# Sequential edits to a minibinder against a RimI-like acetyltransferase

The binder covers a mixed surface on the target: the exposed edge of its first strand, the residues just before and after that strand, and two helices lying nearby. The target is a ribosomal protein S18 acetylase RimI-like enzyme from Bacillales, and the binder is a minibinder of 65 residues.

Target sequence: MLYIKELQEEDTKEAGRFLLATMEEAFPHPLSETARLDALYMNERLVQPQRTAVFGAYIDGEAAGTIAVRPYDDRIASIEGRYELKETCEIIKCYVDPAMRKKGIGTALLRELLHFCRQNDYHMLYLHTQLFLEGGLSFWKKQGFSVVAEENDEWETVHMEGKLATIEQVVQKTETNAAGN

Starting binder sequence: MRREDRDRAAEEIREFVRRNPTFHSGDYFVVDGNYYRAHRDDDDDRARLTVEDEDGDESEVDFTL

Predicted structure:
């Protein structure tokens, strides 16, 4: 049984340890200071701010994945001014335990994030991923996200977007037709 | 969703919630590829768990100690 919840203060130490360990294994470079602080101070940075949340996935009581959402802040020069800030969120910290992939965990986390987005008046979803993250780009494309820009930098950064209504339709349709992938 | 499948999922979710004090009403479950929300309603004398499927249909189960 897969259990998905919005994380509260009492959940953030365990989930933070999971997130930190998972990011350290996934990245070929040392983590940024921001990435470390988001994991170590998850409650203050990702749970307590307004219109912001972290969702955790659990199998047999063990942390198996995370996803987070926050207001988009238009900090990225290559796409500056593209989005209406009041209706745009950023998806961050989407990581699934490599040993538990292909069990629908990422989709289940995204589904709960979409529900939060609807309740918080987000209509546009922004994210970035890196091409070296195994399976990341293909996962987001399958959910209905589209590539907006590529930085062609040493981080192999790809910017992606999706309208909430489009992503909801794709995710709902996929889940009603698929058993476990 | 079929009532029998939802009722079976509700029993499994009840047993999970009984042993997991971090559960909150509205939390989400995947059982046999199907999605459910669970809501706990406590009265003075008893607790109940309402389990809602994707169609909005509900099953209700009582807690026992």
């Amino acid at each position: 049984m897969l259990y998905i919840k919005e994380l509260q203060e009492e959940d953030t130490k365990e989930a933070g340890r999971f997130l930190l360990a998972t990011m350290e294994e996934a990245f070929p470079h040392p983590l940024s200071e921001t990435a470390r602080l988001d994991a170590l101070y998850m409650n203050e940075r990702l749970v307590q701010p307004q219109r912001t949340a972290v969702f955790g996935a659990y199998i047999d009581g063990e942390a198996a994945g995370t996803i987070a959402v926050r207001p988009y802040d238009d900090r990225i020069a290559s796409i500056e001014g593209r989005y209406e800030l009041k209706e745009t969120c950023e998806i961050i910290k989407c990581y699934v335990d490599p040993a538990m992939r292909k069990k629908g965990i990422g989709t289940a986390l995204l589904r709960e994030l979409l529900h939060f987005c609807r309740q918080n008046d987000y209509h546009m979803l922004y994210l970035h991923t890196q091409l070296f993250l195994e399976g990341g780009l293909s996962f987001w494309k399958k959910q209905g996200f589209s590539v907006v820009a590529e930085e062609n930098d040493e981080w192999e950064t790809v910017h992606m977007e999706g309208k909430l209504a489009t992503i909801e339709q794709v995710v709902q349709k996929t889940e009603t037709n698929a058993a476990g992938n | 969703m079929r009532r029998e499948d939802r009722d079976r999922a509700a029993e499994e979710i009840r047993e999970f919630v009984r042993r997991n004090p971090t559960f909150h009403s509205g939390d989400y479950f995947v059982v046999d590829g199907n999605y459910y929300r669970a809501h706990r309603d406590d009265d003075d004398d008893r607790a109940r768990l309402t389990v809602e499927d994707e169609d909005g249909d509900e099953s209700e189960v009582d807690f026992t100690l």

On the target, the strand edge runs from Leu2 to Glu6, with Met1 before it. It offers backbone hydrogen-bonding groups and the side chains of Met1, Leu2 and Tyr3. The helices add a charged patch that includes Arg111, Glu112 and Glu175. In the starting design, the binder's first strand paired with the target's strand: binder Tyr28 and Val30 formed backbone hydrogen bonds with target Ile4 and Leu2. Binder Phe16 and Phe29 lay against target Met1 and Tyr3, while binder Tyr35, Arg37 and Glu54 faced the helices.

All structures and binding effects described here were computed from models, and none has been tested by experiment. Each step edited the running best, and the edited design replaced it only if it was predicted to bind better.

## 1. Step 1: Phe29 to Met

Binder Phe29, in the first strand, was replaced by Met. The Phe ring had rested against target Met1 and Tyr3.

For the Phe29 to Met mutant, binding to the target was predicted to be greatly diminished, and the starting design remained the running best. The model gave no reliable placement for the edited binder, so no contacts could be assigned to Met29. Since Met is also nonpolar, the likely loss was the aromatic ring itself, which suits a neighbor such as target Tyr3.

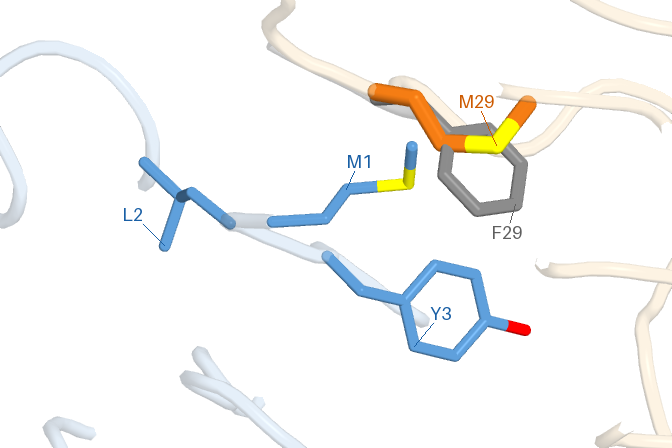
Close-up of Phe29 to Met, with the old side chain in gray, the new one in orange and target residues Met1, Leu2 and Tyr3 in blue. In every panel, a dashed line is a polar contact in that particular model; the description keeps to bonds found in a majority of the models.

## 2. Step 2: Tyr35 to Leu and Glu54 to Arg

Two edits were made together. Binder Tyr35, in the second strand, touched target Ala108, Arg111 and Glu175 and formed a hydrogen bond with Glu175. Binder Glu54, in a loop, formed a salt bridge with target Arg111 but also sat near the like charge of target Glu175.

Tyr35 to Leu with Glu54 to Arg was predicted to weaken binding to the target, and the running best did not change. The modeled interface was too uncertain to show what either new residue touched. Leu cannot make the hydrogen bond of Tyr, and Arg would bring a positive charge toward target Arg111. Either could have contributed, and the pair does not separate them.

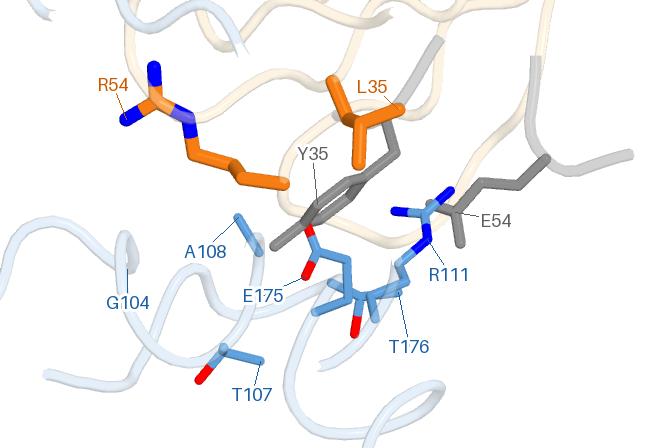
Close-up of Tyr35 to Leu and Glu54 to Arg, with target residues Ala108, Arg111, Glu175 and Thr176 among those drawn.

## 3. Step 3: His24 to Arg

Binder His24 was replaced by Arg. This residue lies in the loop between the first helix and the first strand, where His made only slight contact with target Tyr3, Lys5, Gln8 and Glu10.

After His24 to Arg, the affinity for the target was predicted to be higher, and the edited design became the running best. Arg24 formed a salt bridge with target Glu10 and lay against target Gln8, although it also came near the like charge of target Lys5. Elsewhere, binder Tyr35 no longer lay against target Glu175. The gain probably came from placing a full positive charge beside an acidic residue.

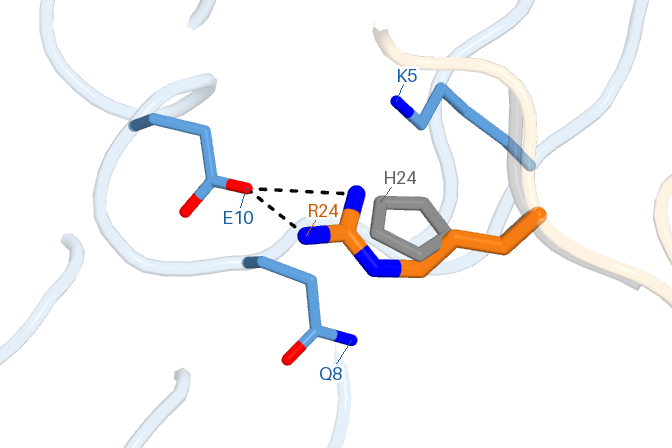
Close-up of His24 to Arg, with target residues Lys5, Gln8 and Glu10.

## 4. Step 4: Asp27 to Tyr and Arg37 to Ala

Two strand residues of the binder were edited together. Asp27, at the start of the first strand, formed a hydrogen bond with target Tyr3 and touched target Lys5. Arg37, in the second strand, formed a salt bridge with target Glu112.

For the mutant carrying Asp27 to Tyr and Arg37 to Ala, target binding was predicted to be greatly diminished, so the Arg24 design was kept. No dependable contacts were modeled for either new residue. Both edits removed a charge that had an opposite charge nearby on the target, which may explain the loss, but their separate shares are unknown.

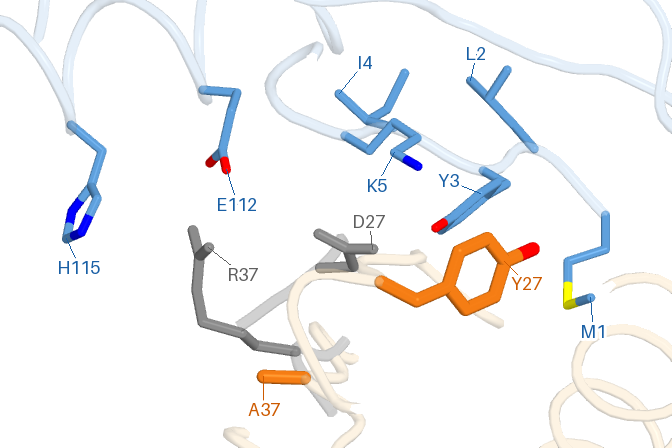
Close-up of Asp27 to Tyr and Arg37 to Ala, with the variant laid onto the earlier design's pose and target residues Tyr3, Lys5, Glu112 and His115 among those drawn.

## 5. Step 5: Asp27 to Ile

Binder Asp27 was edited again, this time alone and to Ile. In the running best it still formed its hydrogen bond with target Tyr3 and lay against Tyr3 and Lys5.

Asp27 to Ile was predicted to weaken binding to the target by a large margin, and the running best stayed in place. The model again failed to settle on a credible interface. Ile has neither the charge nor the hydrogen-bonding groups of Asp, so it probably left target Tyr3 and Lys5 without a suitable polar partner.

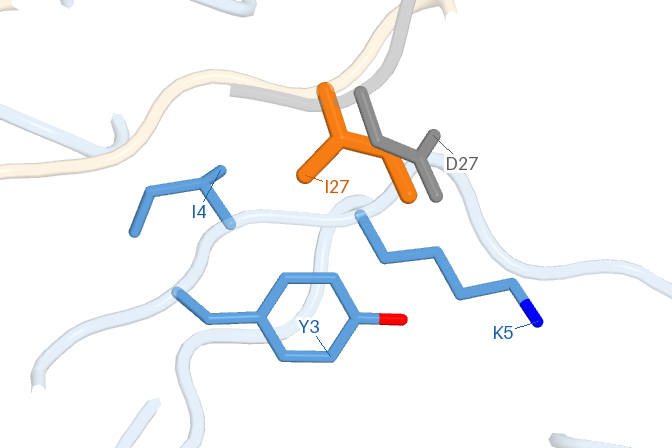
Close-up of Asp27 to Ile, with target residues Tyr3, Ile4 and Lys5.

## 6. Step 6: Tyr28 to Ile and Val30 to Asp

Both edits fell in the binder strand that pairs with the target. Tyr28 shared backbone hydrogen bonds with target Ile4, lay against Ile4 and Glu112, and formed a hydrogen bond with Arg111. Val30 shared backbone hydrogen bonds with target Leu2 and rested on its side chain.

After Tyr28 to Ile and Val30 to Asp, the affinity for the target was predicted to be much lower, and neither edit was carried forward. The new contacts could not be read with confidence. A likely contributor was the charge of Asp30, poorly suited to nonpolar target Leu2, though the effect of Ile28 was not isolated.

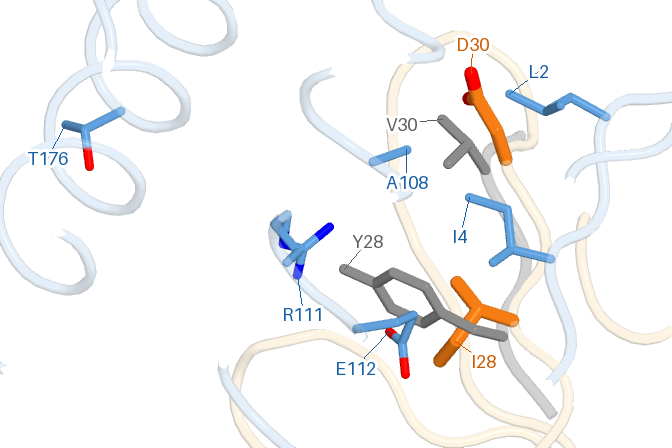
Close-up of Tyr28 to Ile and Val30 to Asp, with target residues Leu2, Ile4, Arg111 and Glu112 among those drawn.

## 7. Step 7: Tyr35 to Val and Glu54 to Leu

Here the binder residues facing the target's helices were edited as a pair. Tyr35 touched target Ala108, Arg111 and Thr176, and Glu54 formed a salt bridge with target Arg111.

For the mutant with Tyr35 to Val and Glu54 to Leu, target binding was predicted to be greatly diminished, and the running best was retained. The modeled complex was not trustworthy enough to list new contacts. Val is much smaller than Tyr, and Leu cannot pair with the charge of Arg111; the result does not show which change mattered more.

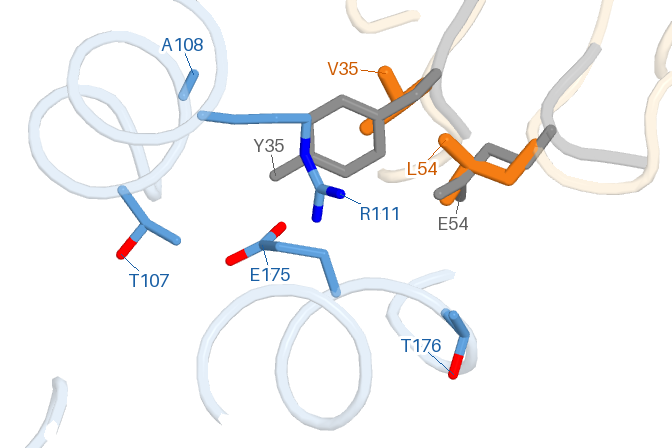
Close-up of Tyr35 to Val and Glu54 to Leu, with target residues Ala108, Arg111, Glu175 and Thr176 among those drawn.

## 8. Step 8: Arg24 to Pro and Val30 to Thr

Binder Arg24, introduced in step 3, was replaced by Pro while Val30 became Thr. Arg24 had its salt bridge with target Glu10 and its contact with Gln8, close to Lys5. Val30 had its backbone hydrogen bonds and side-chain contact with target Leu2.

Arg24 to Pro with Val30 to Thr was predicted to weaken binding to the target strongly, and Arg24 and Val30 were kept. Neither replacement had a confidently modeled position. Pro carries no charge for target Glu10, and Thr is more polar than Val beside Leu2, so both edits are plausible contributors.

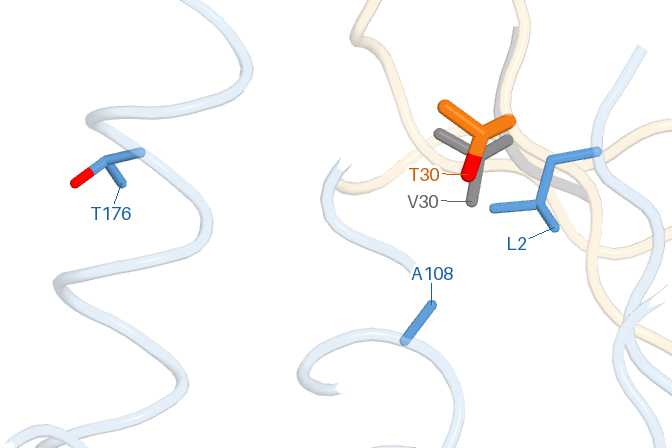
Close-up of Val30 to Thr, with target residues Leu2, Ala108 and Thr176.

## 9. Step 9: Tyr28 to Val and Glu54 to Asp

Two binder residues that both reached target Arg111 were edited. Tyr28 did so through a hydrogen bond, besides its backbone pairing with target Ile4 and its contacts with Ile4 and Glu112. Glu54 did so through a salt bridge.

After Tyr28 to Val and Glu54 to Asp, the affinity for the target was predicted to be higher, and both edits entered the running best. Val28 kept the backbone pairing and the contact with Glu112, while Asp54 lay against target Thr176. The binder also shifted on the target. Arg24 gained a salt bridge with target Asp11 and a hydrogen bond to the backbone of Glu6, and binder Ile13 met target Met1, while Val31 left it. The added polar contacts of Arg24 may account for the gain, but credit cannot be divided between the edits.

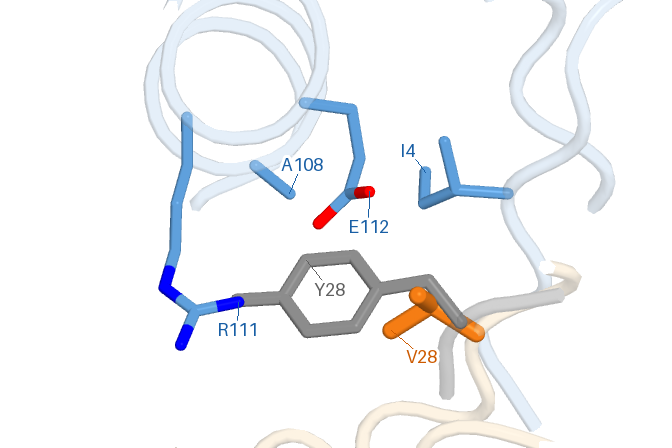
Close-up of Tyr28 to Val, with target residues Ile4, Ala108, Arg111 and Glu112.

## 10. Step 10: Phe16 to His

Binder Phe16, in the first helix, was replaced by His. Its ring lay against target Met1 and Tyr3.

For the Phe16 to His mutant, target binding was predicted to be diminished, and Phe16 was retained. His16 still touched both target residues. Farther away, the salt bridge to target Arg111 passed from binder Glu52 to Asp54, which also came near Glu175, and binder Arg37 lost a hydrogen bond with target His115. His is more polar than Phe, which probably made it a poorer match for nonpolar Met1.

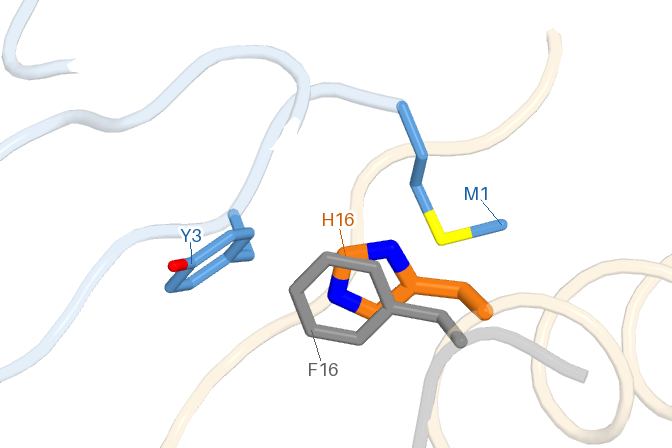
Close-up of Phe16 to His, with target residues Met1 and Tyr3.

## 11. Step 11: Ile13 to Leu and Glu52 to Asp

Binder Ile13, in the first helix, touched target Met1. Binder Glu52, in the third strand, formed a salt bridge with target Arg111. They were changed together to Leu and Asp.

Ile13 to Leu with Glu52 to Asp was predicted to weaken binding to the target by a large margin, leaving the running best as it was. Leu13 still met Met1, and Asp52 kept the salt bridge, though it now sat near the like charge of target Glu112. That repulsion may have contributed, but the contacts do not explain so large a loss.

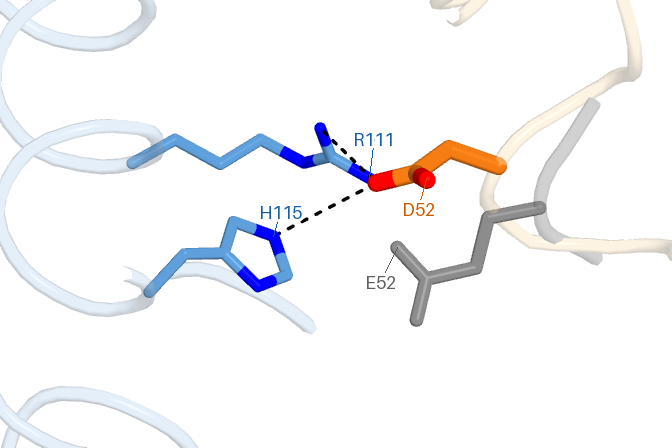
Close-up of Glu52 to Asp, with target residues Arg111 and His115.

## 12. Step 12: Ile13 to Ala and Asp27 to Glu

Binder Ile13, which touched target Met1, was changed to Ala. At the same time Asp27, with its hydrogen bond to target Tyr3, was changed to Glu.

After Ile13 to Ala and Asp27 to Glu, the affinity for the target was predicted to be lower, and both original residues were kept. Ala13 had no lasting contact with the target, whereas Glu27 kept the hydrogen bond with Tyr3 and also touched Lys5. Binder Val31 moved against Met1, and Arg37 was no longer near the like charge of Arg111. The smaller Ala side chain may be the weaker point, although the edits were not tested apart.

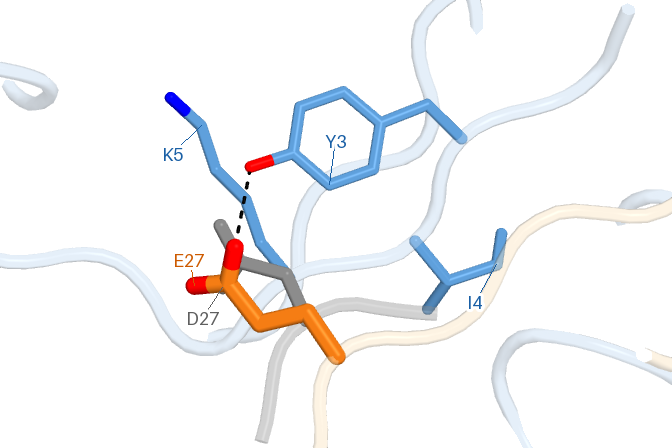
Close-up of Asp27 to Glu, with target residues Tyr3, Ile4 and Lys5.

## 13. Step 13: Arg2 to Thr and Asp44 to Pro

Both edits lay in binder loops. Neither Arg2 nor Asp44 had a steady contact with the target.

For the mutant with Arg2 to Thr and Asp44 to Pro, target binding was predicted to be enhanced, and both edits were carried forward. Thr2 and Pro44 made no steady contact either, so the interface does not explain the gain, and the two edits cannot be ranked against each other.

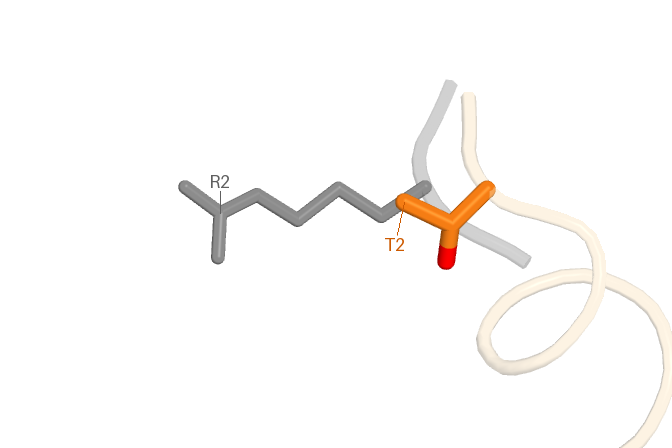
Close-up of Arg2 to Thr, with no target residue close enough to be drawn.

## 14. Step 14: Tyr35 to Glu and Glu52 to Leu

Binder Tyr35 touched target Ala108, Arg111 and Glu175 and formed a hydrogen bond with Glu175. Binder Glu52 held its salt bridge with target Arg111. The edits made them Glu and Leu.

Tyr35 to Glu with Glu52 to Leu was predicted to weaken binding to the target strongly, and the running best was unchanged. Glu35 formed a salt bridge with Arg111 but sat near two target acids, Glu112 and Glu175, while Leu52 had no steady contact. Repulsion around Glu35 and the missing charge at position 52 are both possible causes.

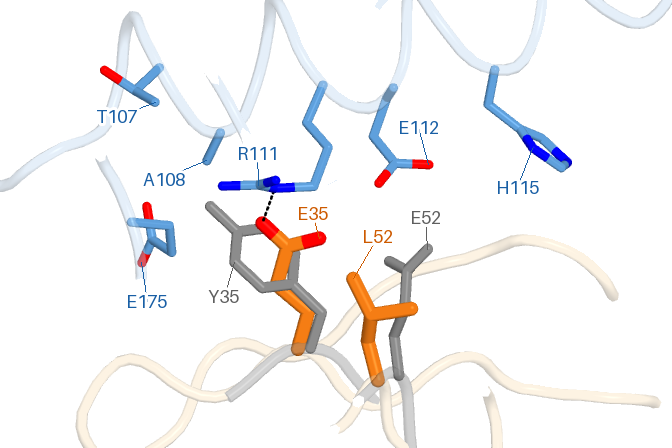
Close-up of Tyr35 to Glu and Glu52 to Leu, with target residues Ala108, Arg111, Glu112 and Glu175 among those drawn.

## 15. Step 15: Ile13 to Val

Binder Ile13 was edited alone, to Val. In the running best, it made only a slight contact with target Met1.

After Ile13 to Val, the affinity for the target was predicted to be much lower, and Ile13 was kept. Val13 actually rested more firmly against Met1, so the contacts do not explain the loss.

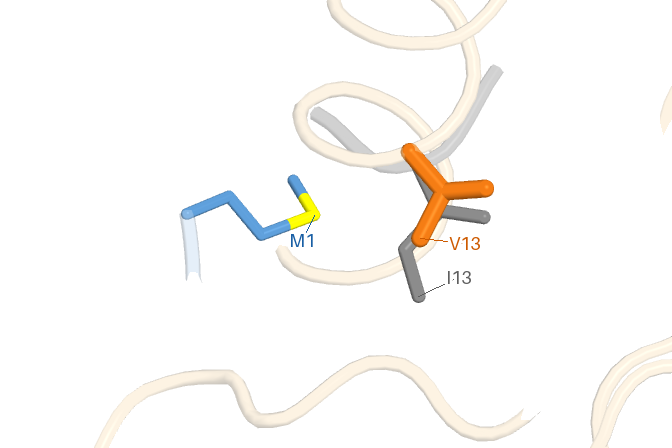
Close-up of Ile13 to Val, with target residue Met1.

## 16. Step 16: Glu12 to Gln

Binder Glu12, the neighbor of Ile13 in the first helix, was replaced by Gln. Glu12 had only a marginal contact with target Met1.

For the Glu12 to Gln mutant, target binding was predicted to be diminished, and Glu12 was retained. Gln12 met Met1 just as lightly. Elsewhere, binder Tyr35 lost its hydrogen bond with target Glu175, and the salt bridge to Arg111 passed from Glu52 to Asp54, now near Glu175. Those distant changes may reflect the loss, but the contact at position 12 does not explain it.

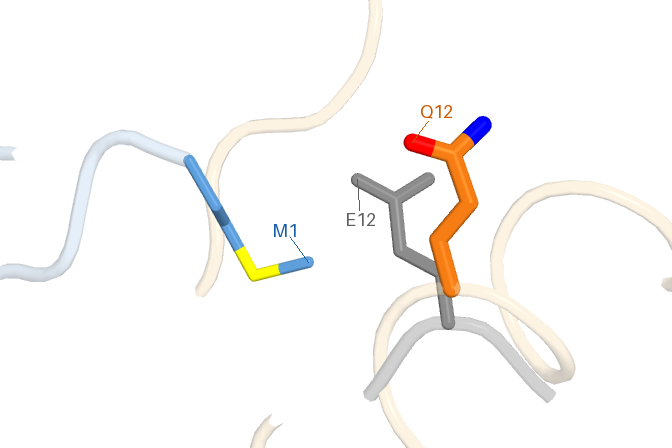
Close-up of Glu12 to Gln, with target residue Met1.

## The final design

The overall best was the design reached at step 13, which carried Arg2 to Thr, His24 to Arg, Tyr28 to Val, Asp44 to Pro and Glu54 to Asp. Its binding was predicted to be far stronger than that of the starting design, with a confidently modeled interface.

Final binder sequence: MTREDRDRAAEEIREFVRRNPTFRSGDVFVVDGNYYRAHRDDDPDRARLTVEDDDGDESEVDFTL

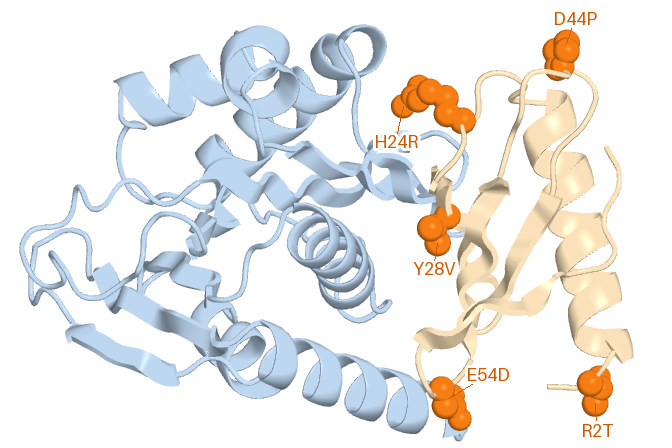
The whole final complex, with the target in pale blue, the binder in pale orange and the side chains that differ from the start as orange spheres.

## What this target wants from a binder

The predictions favor a binder strand that pairs with the target's first strand through the backbones of positions 28 and 30. Val served at both. Tyr28 proved dispensable in a paired edit, while polar replacements of Val30 appeared only in losing pairs.

Around target Met1 and Tyr3, the predictions favor aromatic Phe at positions 16 and 29; single edits to His and Met, respectively, were unfavorable. Ile is favored at position 13, where even Val alone was costly for reasons the contacts do not show. Glu is favored at position 12, with a similarly unclear cause.

Charge should be matched to its surroundings. Arg24 suits target Glu10 and Asp11, and its benefit over His was isolated. Asp27 suits target Tyr3 and Lys5; Ile there was unfavorable by itself, while Glu kept the contacts but was tried only in a losing pair. Arg37 facing Glu112 and Glu52 facing Arg111 also appear worth keeping, though they too were edited only in pairs.

At position 35, the predictions favor Tyr, which offers both a ring and a hydrogen bond near target Glu175. Leu, Val and Glu all appeared in losing pairs. Asp54 was accepted, whereas Arg and Leu there were not, again with other edits present. The main things to avoid are nonpolar side chains where target charges need partners, polar ones against Leu2, and added negative charge near Glu112 and Glu175. Loop positions away from the interface, such as 2 and 44, may still repay editing, but these models do not show why.